Scientist: The target is an Hsp20-family heat shock protein from Lentisphaera, possibly just one domain of it. The binder is an antibody Fv, with each chain numbered sequentially.

Target sequence: MKHKVQPLVDIVDSAENFYLYFDLPGVNESDLDVGVEGHVLSVQAKQLIGDPDKPETYREKNYECHYELGETIDVEKIKAKLDQGVLKLDLPKIAKKGPSKIKIDVA

Starting design: VH: QVQLQQSGAELVKPGASVKLSCKASGYDFTEYVMHWVKQRPGQGLEWIGEILVLLVPTNYNQIFEGKATLTVDKSSTTAYLQLSSLTSEDSAVYYCARRELDIGAMAYWGQGTSVTVSS VL: DIVMTQSPSSLTVTAGEKVTMTCKSSQSIISRFNGKDELTWYQQIPGQPPKLLIYWASDRHSGVPDRFTGSGSGTDFTLTISSVQAEDLAVYYCQNSYRGLVTFGVGTKLELK

Backbone model:
């Protein structure tokens, strides 16, 4: 039975975006699956650890995590990039309407 | 104005569990990371983990995995810290603290909840 | 796994004196996102929760008196109080948040004569 591990996530936030960084050294794009269904973000990755020529040191580490994204995340605009063992996710917030002045009618 | 109101002091027995609360008000609870920090009597600060309502679950300090569970209740704007299998090492003050947007620092802190584990 | 080493462990000074304390990280804590040092200073007055003083090594938080100055970069950081006041009696903690992990130094205790 494979153990599924929750990776640490470096969260960087701003007024417009959340950015998530996952350290996944040794994970190739073919071993990485990032998807969104509804408001559930899924990250699945297979990391090979150790020397495959030395079986006693060799193992697979399987990451699987599911994040329930809040309603203010624009799931249609999520972007993912894997670069040098770092998975970066851009999670744009739904654009807030600019400041609106509410007119006050005075009787 | 931002307020973090923590639950009252707890006196508990070894081996039990306790659930501490941090009621947030004065801001959009769903947009800010909440941290939890432990401080044993006369000791320094120790980070337990963080949680974001919009991205659950989030990060734990490895030494608290299996000890601490962070949860949130969006409808009551309350963050929770559950501590399991309590020992005397868990006697401490526990703080919740909100991370600020853009700067990433903990600018707003609750008043702390004292937990005493005694037989 | 980043160790934050603070020194000295305590200081006893006279009000009005300049105080310098240091914080050293076991490795660089420069943010991968914006290139700033992820180093934060907190003040904790006895019986109170910590209070944010300095973020990004040198940026003073709103309402913090300008006698508090953060400096340094990379692995070596300094908090300076240019003229210590009676209300500055506290423990000062540095904190890193590199790669989403938070660790604190053990603190520097400031006492007044």
């Amino acid at each position: 039975m494979k153990h599924k591990v929750q990776p640490l996530v470096d969260i960087v936030d701003s007024a417009e975006n959340f950015y998530l960084y996952f350290d996944l050294p040794g994970v190739n794009e073919s071993d990485l699956d990032v998807g969104v269904e509804g408001h559930v973000l899924s990250v699945q990755a297979k990391q090979l650890i150790g020397d495959p020529d030395k079986p006693e040191t060799y193992r697979e580490k399987n990451y699987e995590c599911h994040y329930e994204l809040g309603e203010t995340i624009d799931v249609e605009k999520i972007k993912a990039k894997l670069d040098q063992g770092v998975l970066k996710l851009d999670l744009p917030k739904i654009a807030k309407k600019g400041p609106s002045k509410i007119k006050i009618d005075v009787a | 104005q931002v307020q973090l109101q923590q639950s009252g002091a707890e006196l508990v027995k070894p081996g039990a569990s306790v659930k501490l609360s941090c009621k947030a008000s004065g801001y959009d609870f769903t947009e800010y990371v909440m941290h939890w920090v432990k401080q044993r009597p006369g000791q320094g600060l120790e980070w337990i983990g963080e949680i974001l309502v919009l991205l659950v679950p989030t990060n734990y300090n490895q030494i608290f995995e299996g000890k601490a569970t962070l949860t949130v209740d969006k409808s009551s704007t309350t963050a929770y810290l559950q501590l399991s299998s309590l020992t005397s090492e868990d006697s401490a003050v526990y703080y919740c603290a909100r991370r600020e947007l853009d700067i990433g620092a903990m600018a707003y802190w609750g008043q702390g909840t004292s937990v005493t584990v005694s037989s | 796994d980043i160790v934050m080493t603070q020194s000295p462990s305590s200081l006893t000074v006279t009000a009005g004196e300049k105080v310098t304390m240091t914080c050293k990280s076991s490795q660089s804590i420069i943010s991968r996102f914006n290139g700033k040092d992820e180093l934060t200073w907190y003040q904790q007055i006895p019986g109170q929760p910590p209070k944010l003083l300095i973020y990004w090594a040198s940026d003073r938080h709103s309402g913090v008196p300008d006698r508090f100055t953060g400096s340094g970069s990379g692995t070596d950081f300094t908090l300076t109080i240019s003229s210590v006041q009676a209300e500055d009696l506290a423990v000062y903690y540095c904190q890193n948040s590199y790669r989403g992990l938070v660790t604190f130094g053990v603190g520097t205790k400031l006492e007044l004569k």

Where is the site?

Colleague: It covers target L8 to A15, the strand from F18 to D23, and the stretch from Y67 to I73, mixing acidic and hydrophobic side chains. All the complexes are computer models, and every binding outcome is a prediction drawn from them.

Scientist: Heavy-chain E50, in CDR-H2, only grazes target V9 and I11. Does E50F improve binding?

Colleague: No, predicted binding stays about the same, so the starting design remains the baseline. The phenylalanine packs against target I11, and heavy-chain E31 gains a salt bridge to target K93. However, heavy-chain T58 loses its contact with I11, so the gains and the loss may cancel.

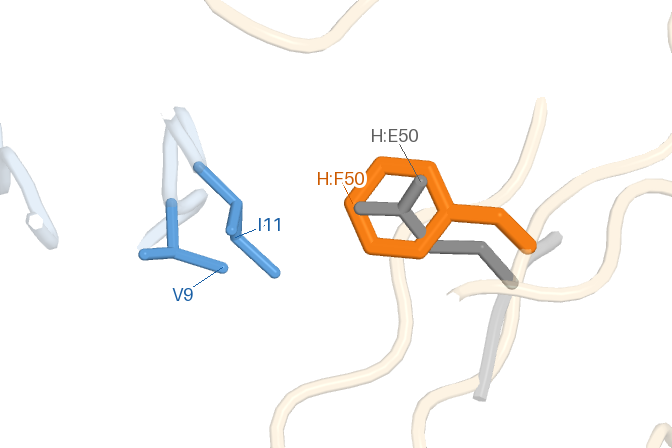
Heavy-chain E50F beside target V9 and I11, with the old side chain gray, the new one orange and target residues blue. Here and below, any dashes link polar atoms that lie close in one sampled model; the text goes by what most predictions agree on, which may be fewer bonds.

Scientist: Light-chain G100, in CDR-L3, hydrogen-bonds through its backbone to target D10. Is G100W a downgrade from the baseline?

Colleague: Yes, a large predicted downgrade, and it is dropped. The variant cannot be placed reliably on the target. Glycine probably lets the loop approach D10 closely, leaving no room for tryptophan.

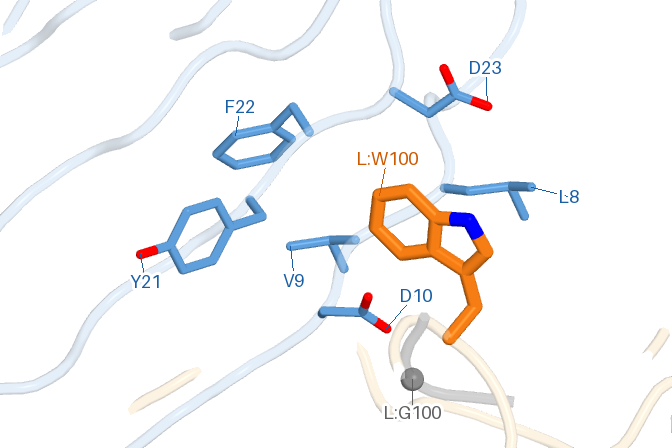
Light-chain G100W with target L8, V9, D10, Y21, F22 and D23.

Scientist: Heavy-chain R99, in CDR-H3, packs against target I11, hydrogen-bonds to its backbone and forms a salt bridge with target D13. How would you rate R99I?

Colleague: Most likely neutral for predicted binding, so arginine stays. Isoleucine simply rests against D13, but other heavy-chain residues gain contacts: V33 hydrogen-bonds through its backbone to target D13, L101 packs against target A15, and D102 hydrogen-bonds to target S14. These may make up for the arginine.

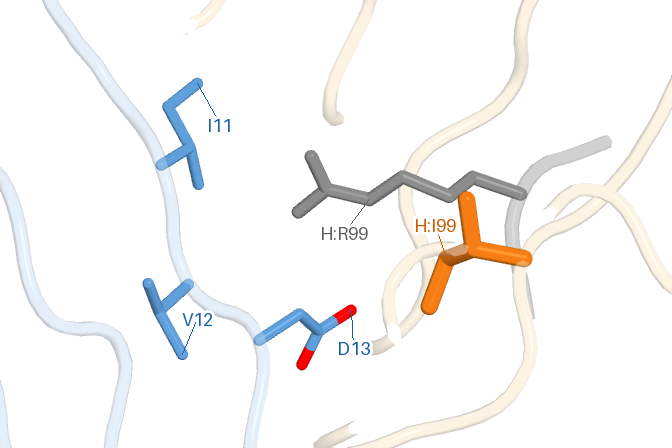
Heavy-chain R99I with target I11, V12 and D13.

Scientist: Light-chain F33, in CDR-L1, lies against target V12, Y19 and Y21. What happens to predicted affinity with F33L?

Colleague: It falls, and the baseline stands. Leucine keeps V12 and Y21 but no longer reaches Y19, and heavy-chain T58 loses target I11. A flat aromatic ring probably covers this patch better than a smaller, branched side chain.

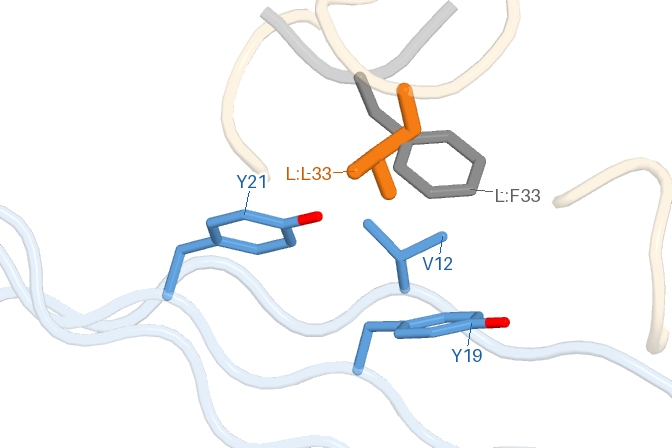
Light-chain F33L with target V12, Y19 and Y21.

Scientist: Next door, light-chain R32 forms salt bridges with target D10 and D23. Does R32T bind better?

Colleague: No, it is predicted to bind worse and is not kept. Threonine makes no lasting contact with the target. These aspartates seem to need a long, positively charged partner, and threonine has neither the reach nor the charge.

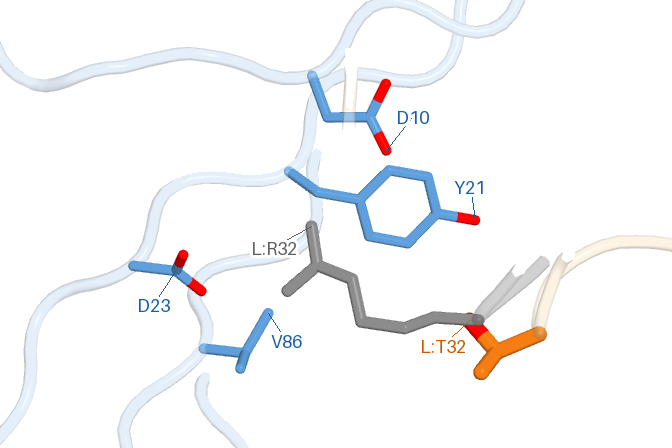
Light-chain R32T with target D10, Y21, D23 and V86.

Scientist: Back to heavy-chain R99 and its bonds to target I11 and D13. Should R99W count as a downgrade?

Colleague: Yes, a predicted downgrade, so the baseline is unchanged. No dependable binding arrangement emerges. Since isoleucine is tolerated, lost charge alone is an unlikely explanation, and the bulky ring may simply not fit.

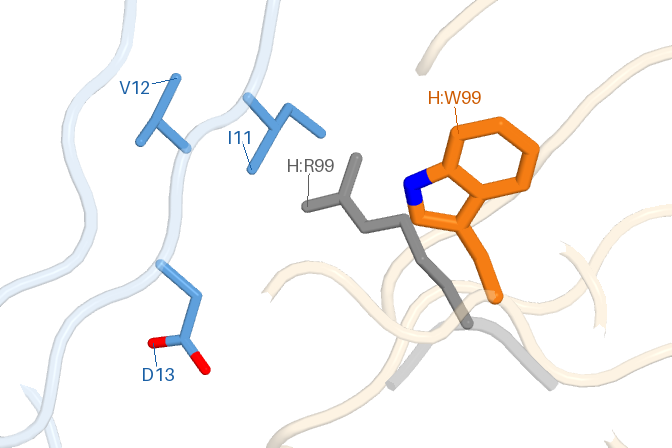
Heavy-chain R99W with target I11, V12 and D13.

Scientist: How would you rate light-chain F33Y, replacing the ring that sits on target V12, Y19 and Y21?

Colleague: Most likely beneficial: predicted binding improves, and this variant becomes the baseline. Tyrosine packs against V12 and Y19, while the Y21 contact disappears, as does the one between heavy-chain T58 and target I11. Keeping a ring against Y19 may be what separates it from leucine, but the contacts don't explain its advantage over phenylalanine.

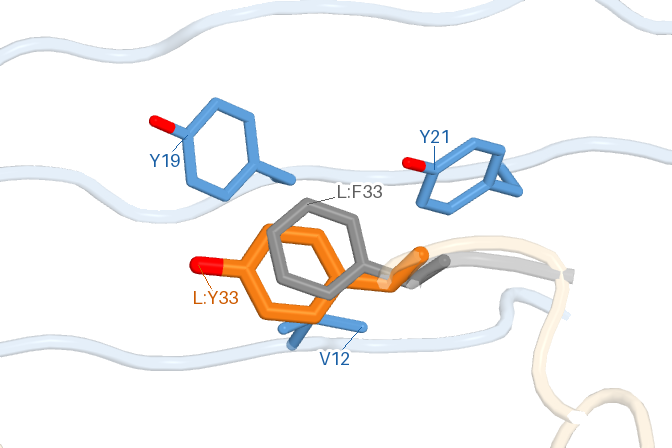
Light-chain F33Y with target V12, Y19 and Y21.

Scientist: In this baseline, heavy-chain R99 still bonds to the target's I11 backbone and D13 side chain. How does predicted affinity change with R99M?

Colleague: It falls sharply, so arginine is retained. Methionine only brushes I11 and D13. Light-chain R32 also loses its salt bridge to target D10 and its packing on target Y21, while light-chain Y33 trades target V12 for V86. Methionine apparently lacks the compensating contacts seen with isoleucine, though those arise on a different baseline.

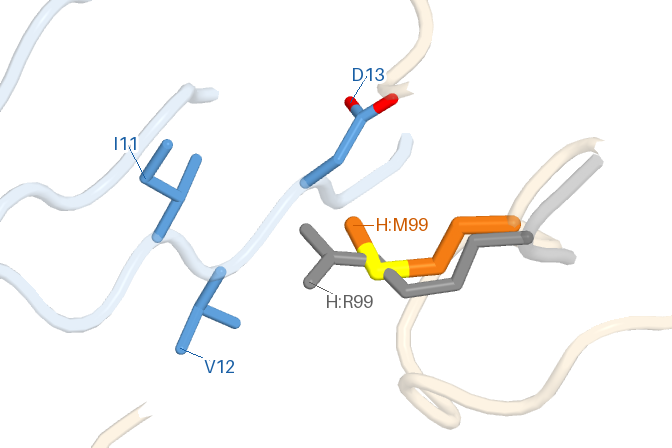
Heavy-chain R99M with target I11, V12 and D13.

Scientist: Heavy-chain D102, also in CDR-H3, makes a backbone-to-backbone hydrogen bond with target D13 and packs against target S14. Does D102N help binding?

Colleague: No, predicted binding is far worse, and it is discarded. Asparagine keeps S14 but loses the backbone bond. Light-chain R32 again lets go of target D10 and Y21, and light-chain Y33 leaves target V12. The aspartate may hold its loop in a shape that the wider interface depends on.

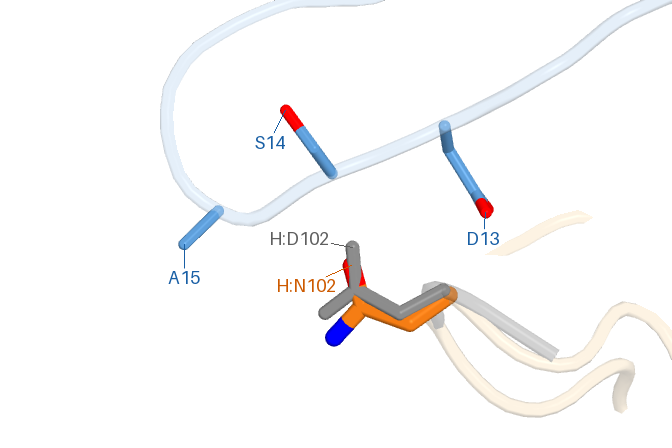
Heavy-chain D102N with target D13, S14 and A15.

Scientist: The light chain has its own R99, in CDR-L3, which forms a salt bridge with target D23. Is light-chain R99L a downgrade?

Colleague: Yes, a severe predicted downgrade, so the baseline holds. The modelled complex is too uncertain to read contacts from. A hydrophobic leucine is plausibly a poor neighbor for this acidic part of the target.

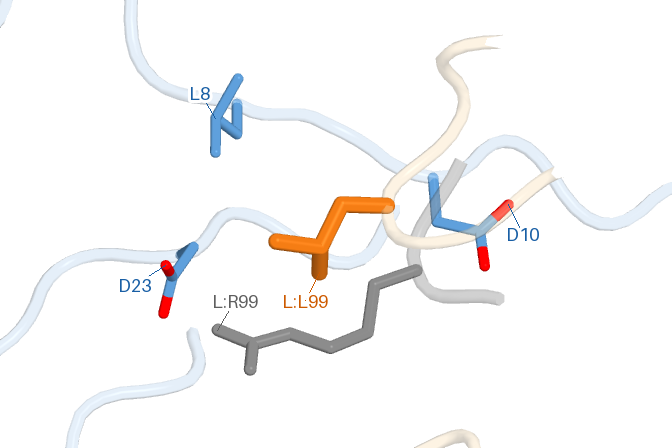
Light-chain R99L with target L8, D10 and D23.

Scientist: Heavy-chain P57, in CDR-H2, rests against target Y67. What is your rating of P57I?

Colleague: Most likely beneficial. Predicted binding rises, and it joins light-chain F33Y in the baseline. Isoleucine keeps Y67 and also reaches target V9, I11 and L20. Heavy-chain L54 gives up its packing and backbone bond with target G70, and heavy-chain L55 leaves L20, but filling this hydrophobic patch appears to outweigh those losses.

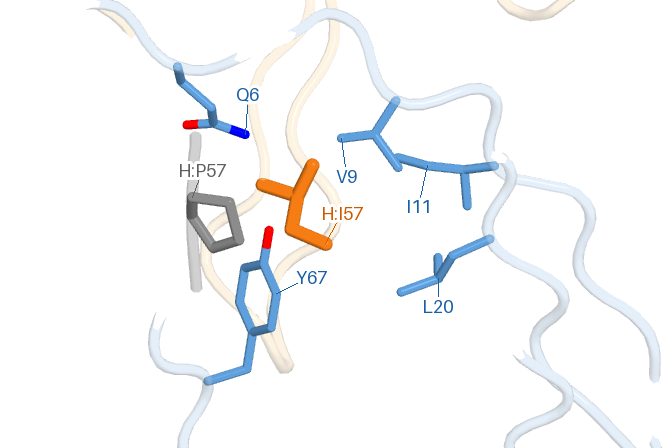
Heavy-chain P57I with target Q6, V9, I11, L20 and Y67.

Scientist: Light-chain H61, in CDR-L2, has no regular contact with the target. What does H61F do to predicted affinity?

Colleague: It holds steady, and histidine stays. Phenylalanine doesn't engage the target either, so the position is probably too distant to matter much.

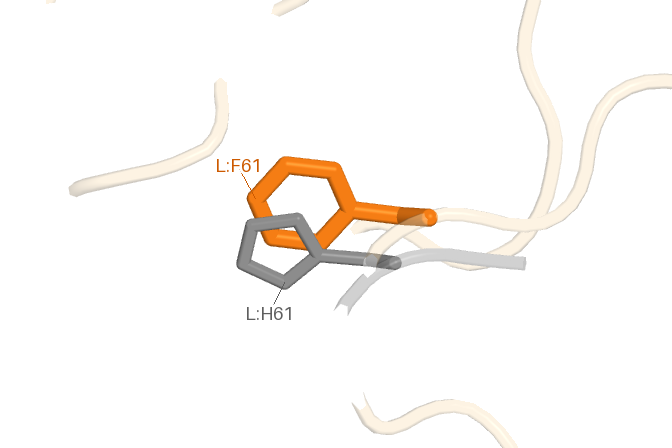
Light-chain H61F, with no target residue near enough to be drawn.

Scientist: Heavy-chain L55, in CDR-H2, now packs against target Y67 and L69. Does L55N make binding stronger?

Colleague: No, it is predicted to be much weaker, so leucine remains. Asparagine only skims target E68 and L69, and heavy-chain I57 loses target V9. A polar amide probably suits this greasy surface poorly and unsettles the neighboring packing.

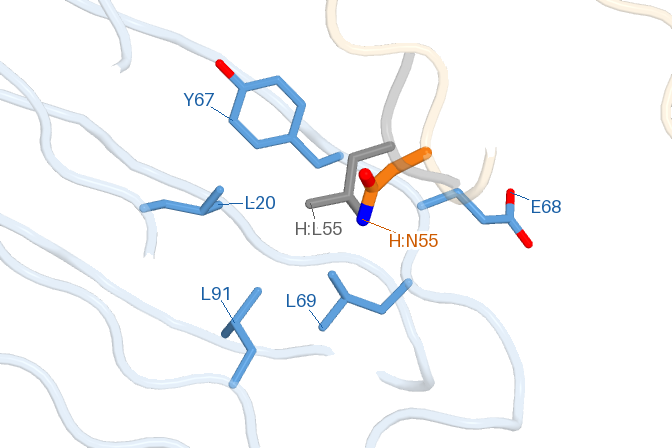
Heavy-chain L55N with target L20, Y67, E68, L69 and L91.

Scientist: Heavy-chain L101, in CDR-H3, lies against target D13 and S14. Would L101I be a downgrade?

Colleague: No, the prediction is essentially a lateral move, and it is not adopted. Isoleucine touches the same residues, suggesting that either shape serves. Heavy-chain E31 loses a salt bridge to target K93 at little apparent cost.

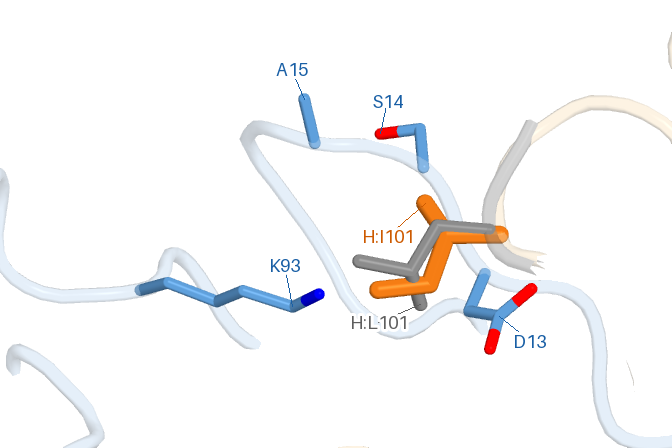
Heavy-chain L101I with target D13, S14, A15 and K93.

Scientist: Beside it, heavy-chain E100 makes only glancing contact with target D13. How do you rate E100Y?

Colleague: Most likely harmful, with a large predicted loss, so the baseline stays. Tyrosine finds no stable target contact, and heavy-chain L101 slips off target S14. That hardly explains so large a drop, though the glutamate may help shape CDR-H3.

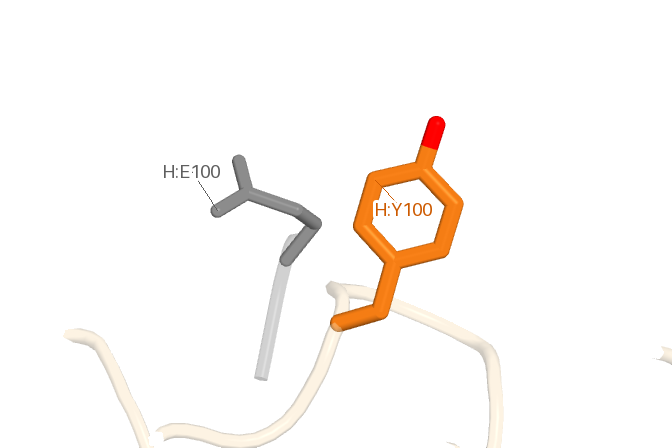
Heavy-chain E100Y, with no target residue within drawing range.

Scientist: Heavy-chain T58, in CDR-H2, now just brushes target Q6. Describe the change in predicted affinity with T58I.

Colleague: It rises, and the substitution is carried into the baseline. Isoleucine itself has no consistent target contact. Light-chain R32 gains packing against target D10, while light-chain R99 loses its salt bridge to target D23. The benefit may be indirect, and the contacts leave its cause unclear.

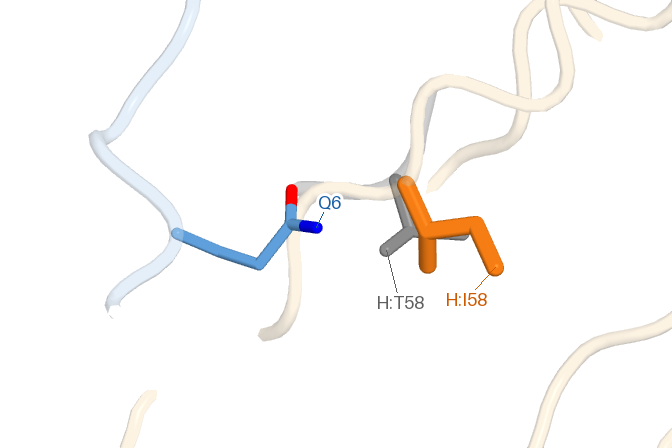
Heavy-chain T58I with target Q6.

Scientist: That leaves light-chain R99 only lightly touching target L8, D10 and D23. Does light-chain R99N improve binding?

Colleague: No, it is predicted to bind worse and is set aside. Asparagine hydrogen-bonds to target D23, heavy-chain D28 gains a salt bridge to target K96, and heavy-chain R99 packs against target I11. But light-chain R32 loses its packing on target D10 and Y21, and heavy-chain D102 loses a hydrogen bond to the target's A15 backbone. Since leucine also fares badly, positive charge near the aspartates may help even without a steady salt bridge.

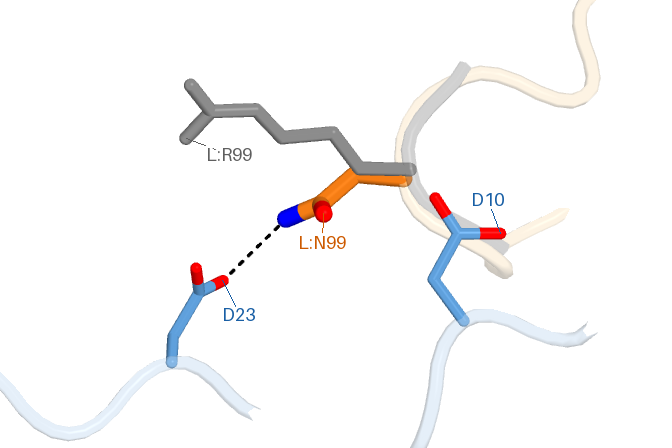
Light-chain R99N with target D10 and D23.

Scientist: Which design is best overall?

Colleague: The one combining light-chain F33Y with heavy-chain P57I+T58I. It is predicted to bind far better than the starting design, and its interface is modelled with confidence.

Final design: VH: QVQLQQSGAELVKPGASVKLSCKASGYDFTEYVMHWVKQRPGQGLEWIGEILVLLVIINYNQIFEGKATLTVDKSSTTAYLQLSSLTSEDSAVYYCARRELDIGAMAYWGQGTSVTVSS VL: DIVMTQSPSSLTVTAGEKVTMTCKSSQSIISRYNGKDELTWYQQIPGQPPKLLIYWASDRHSGVPDRFTGSGSGTDFTLTISSVQAEDLAVYYCQNSYRGLVTFGVGTKLELK

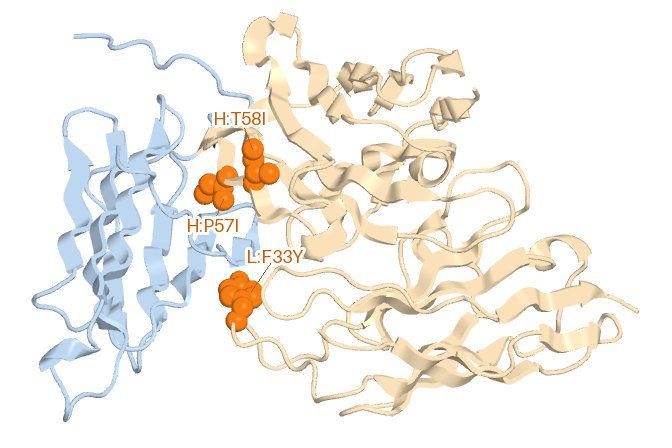
The final complex, with the target pale blue, the binder pale orange and side chains that differ from the start as orange spheres.

Scientist: So what does this target want from a binder?

Colleague: The predictions favor hydrophobic side chains in CDR-H2. Heavy-chain I57 covers target V9, I11, L20 and Y67, heavy-chain L55 covers target Y67 and L69, and heavy-chain L52 and L54 meet target F18. Isoleucine is also favored at heavy-chain position 58, apparently indirectly.

They favor positive charge near target D10 and D23, supplied by light-chain R32 and R99, and an aromatic ring at light-chain position 33, preferably tyrosine, against target V12 and Y19.

Along the target's V9 to A15 stretch, the modelled interface relies on hydrogen bonds from heavy-chain N59, R99 and D102 and light-chain G100. Heavy-chain R99 also pairs with target D13, although isoleucine is tolerated there in the starting design. At the edge, heavy-chain E31 meets target K93 and K96.

The predictions argue against bulk at light-chain G100, tryptophan or methionine at heavy-chain R99, a polar replacement for heavy-chain L55, and removing either of those light-chain arginines. They also favor leaving heavy-chain E100 and D102 acidic, even though neither forms a salt bridge with the target.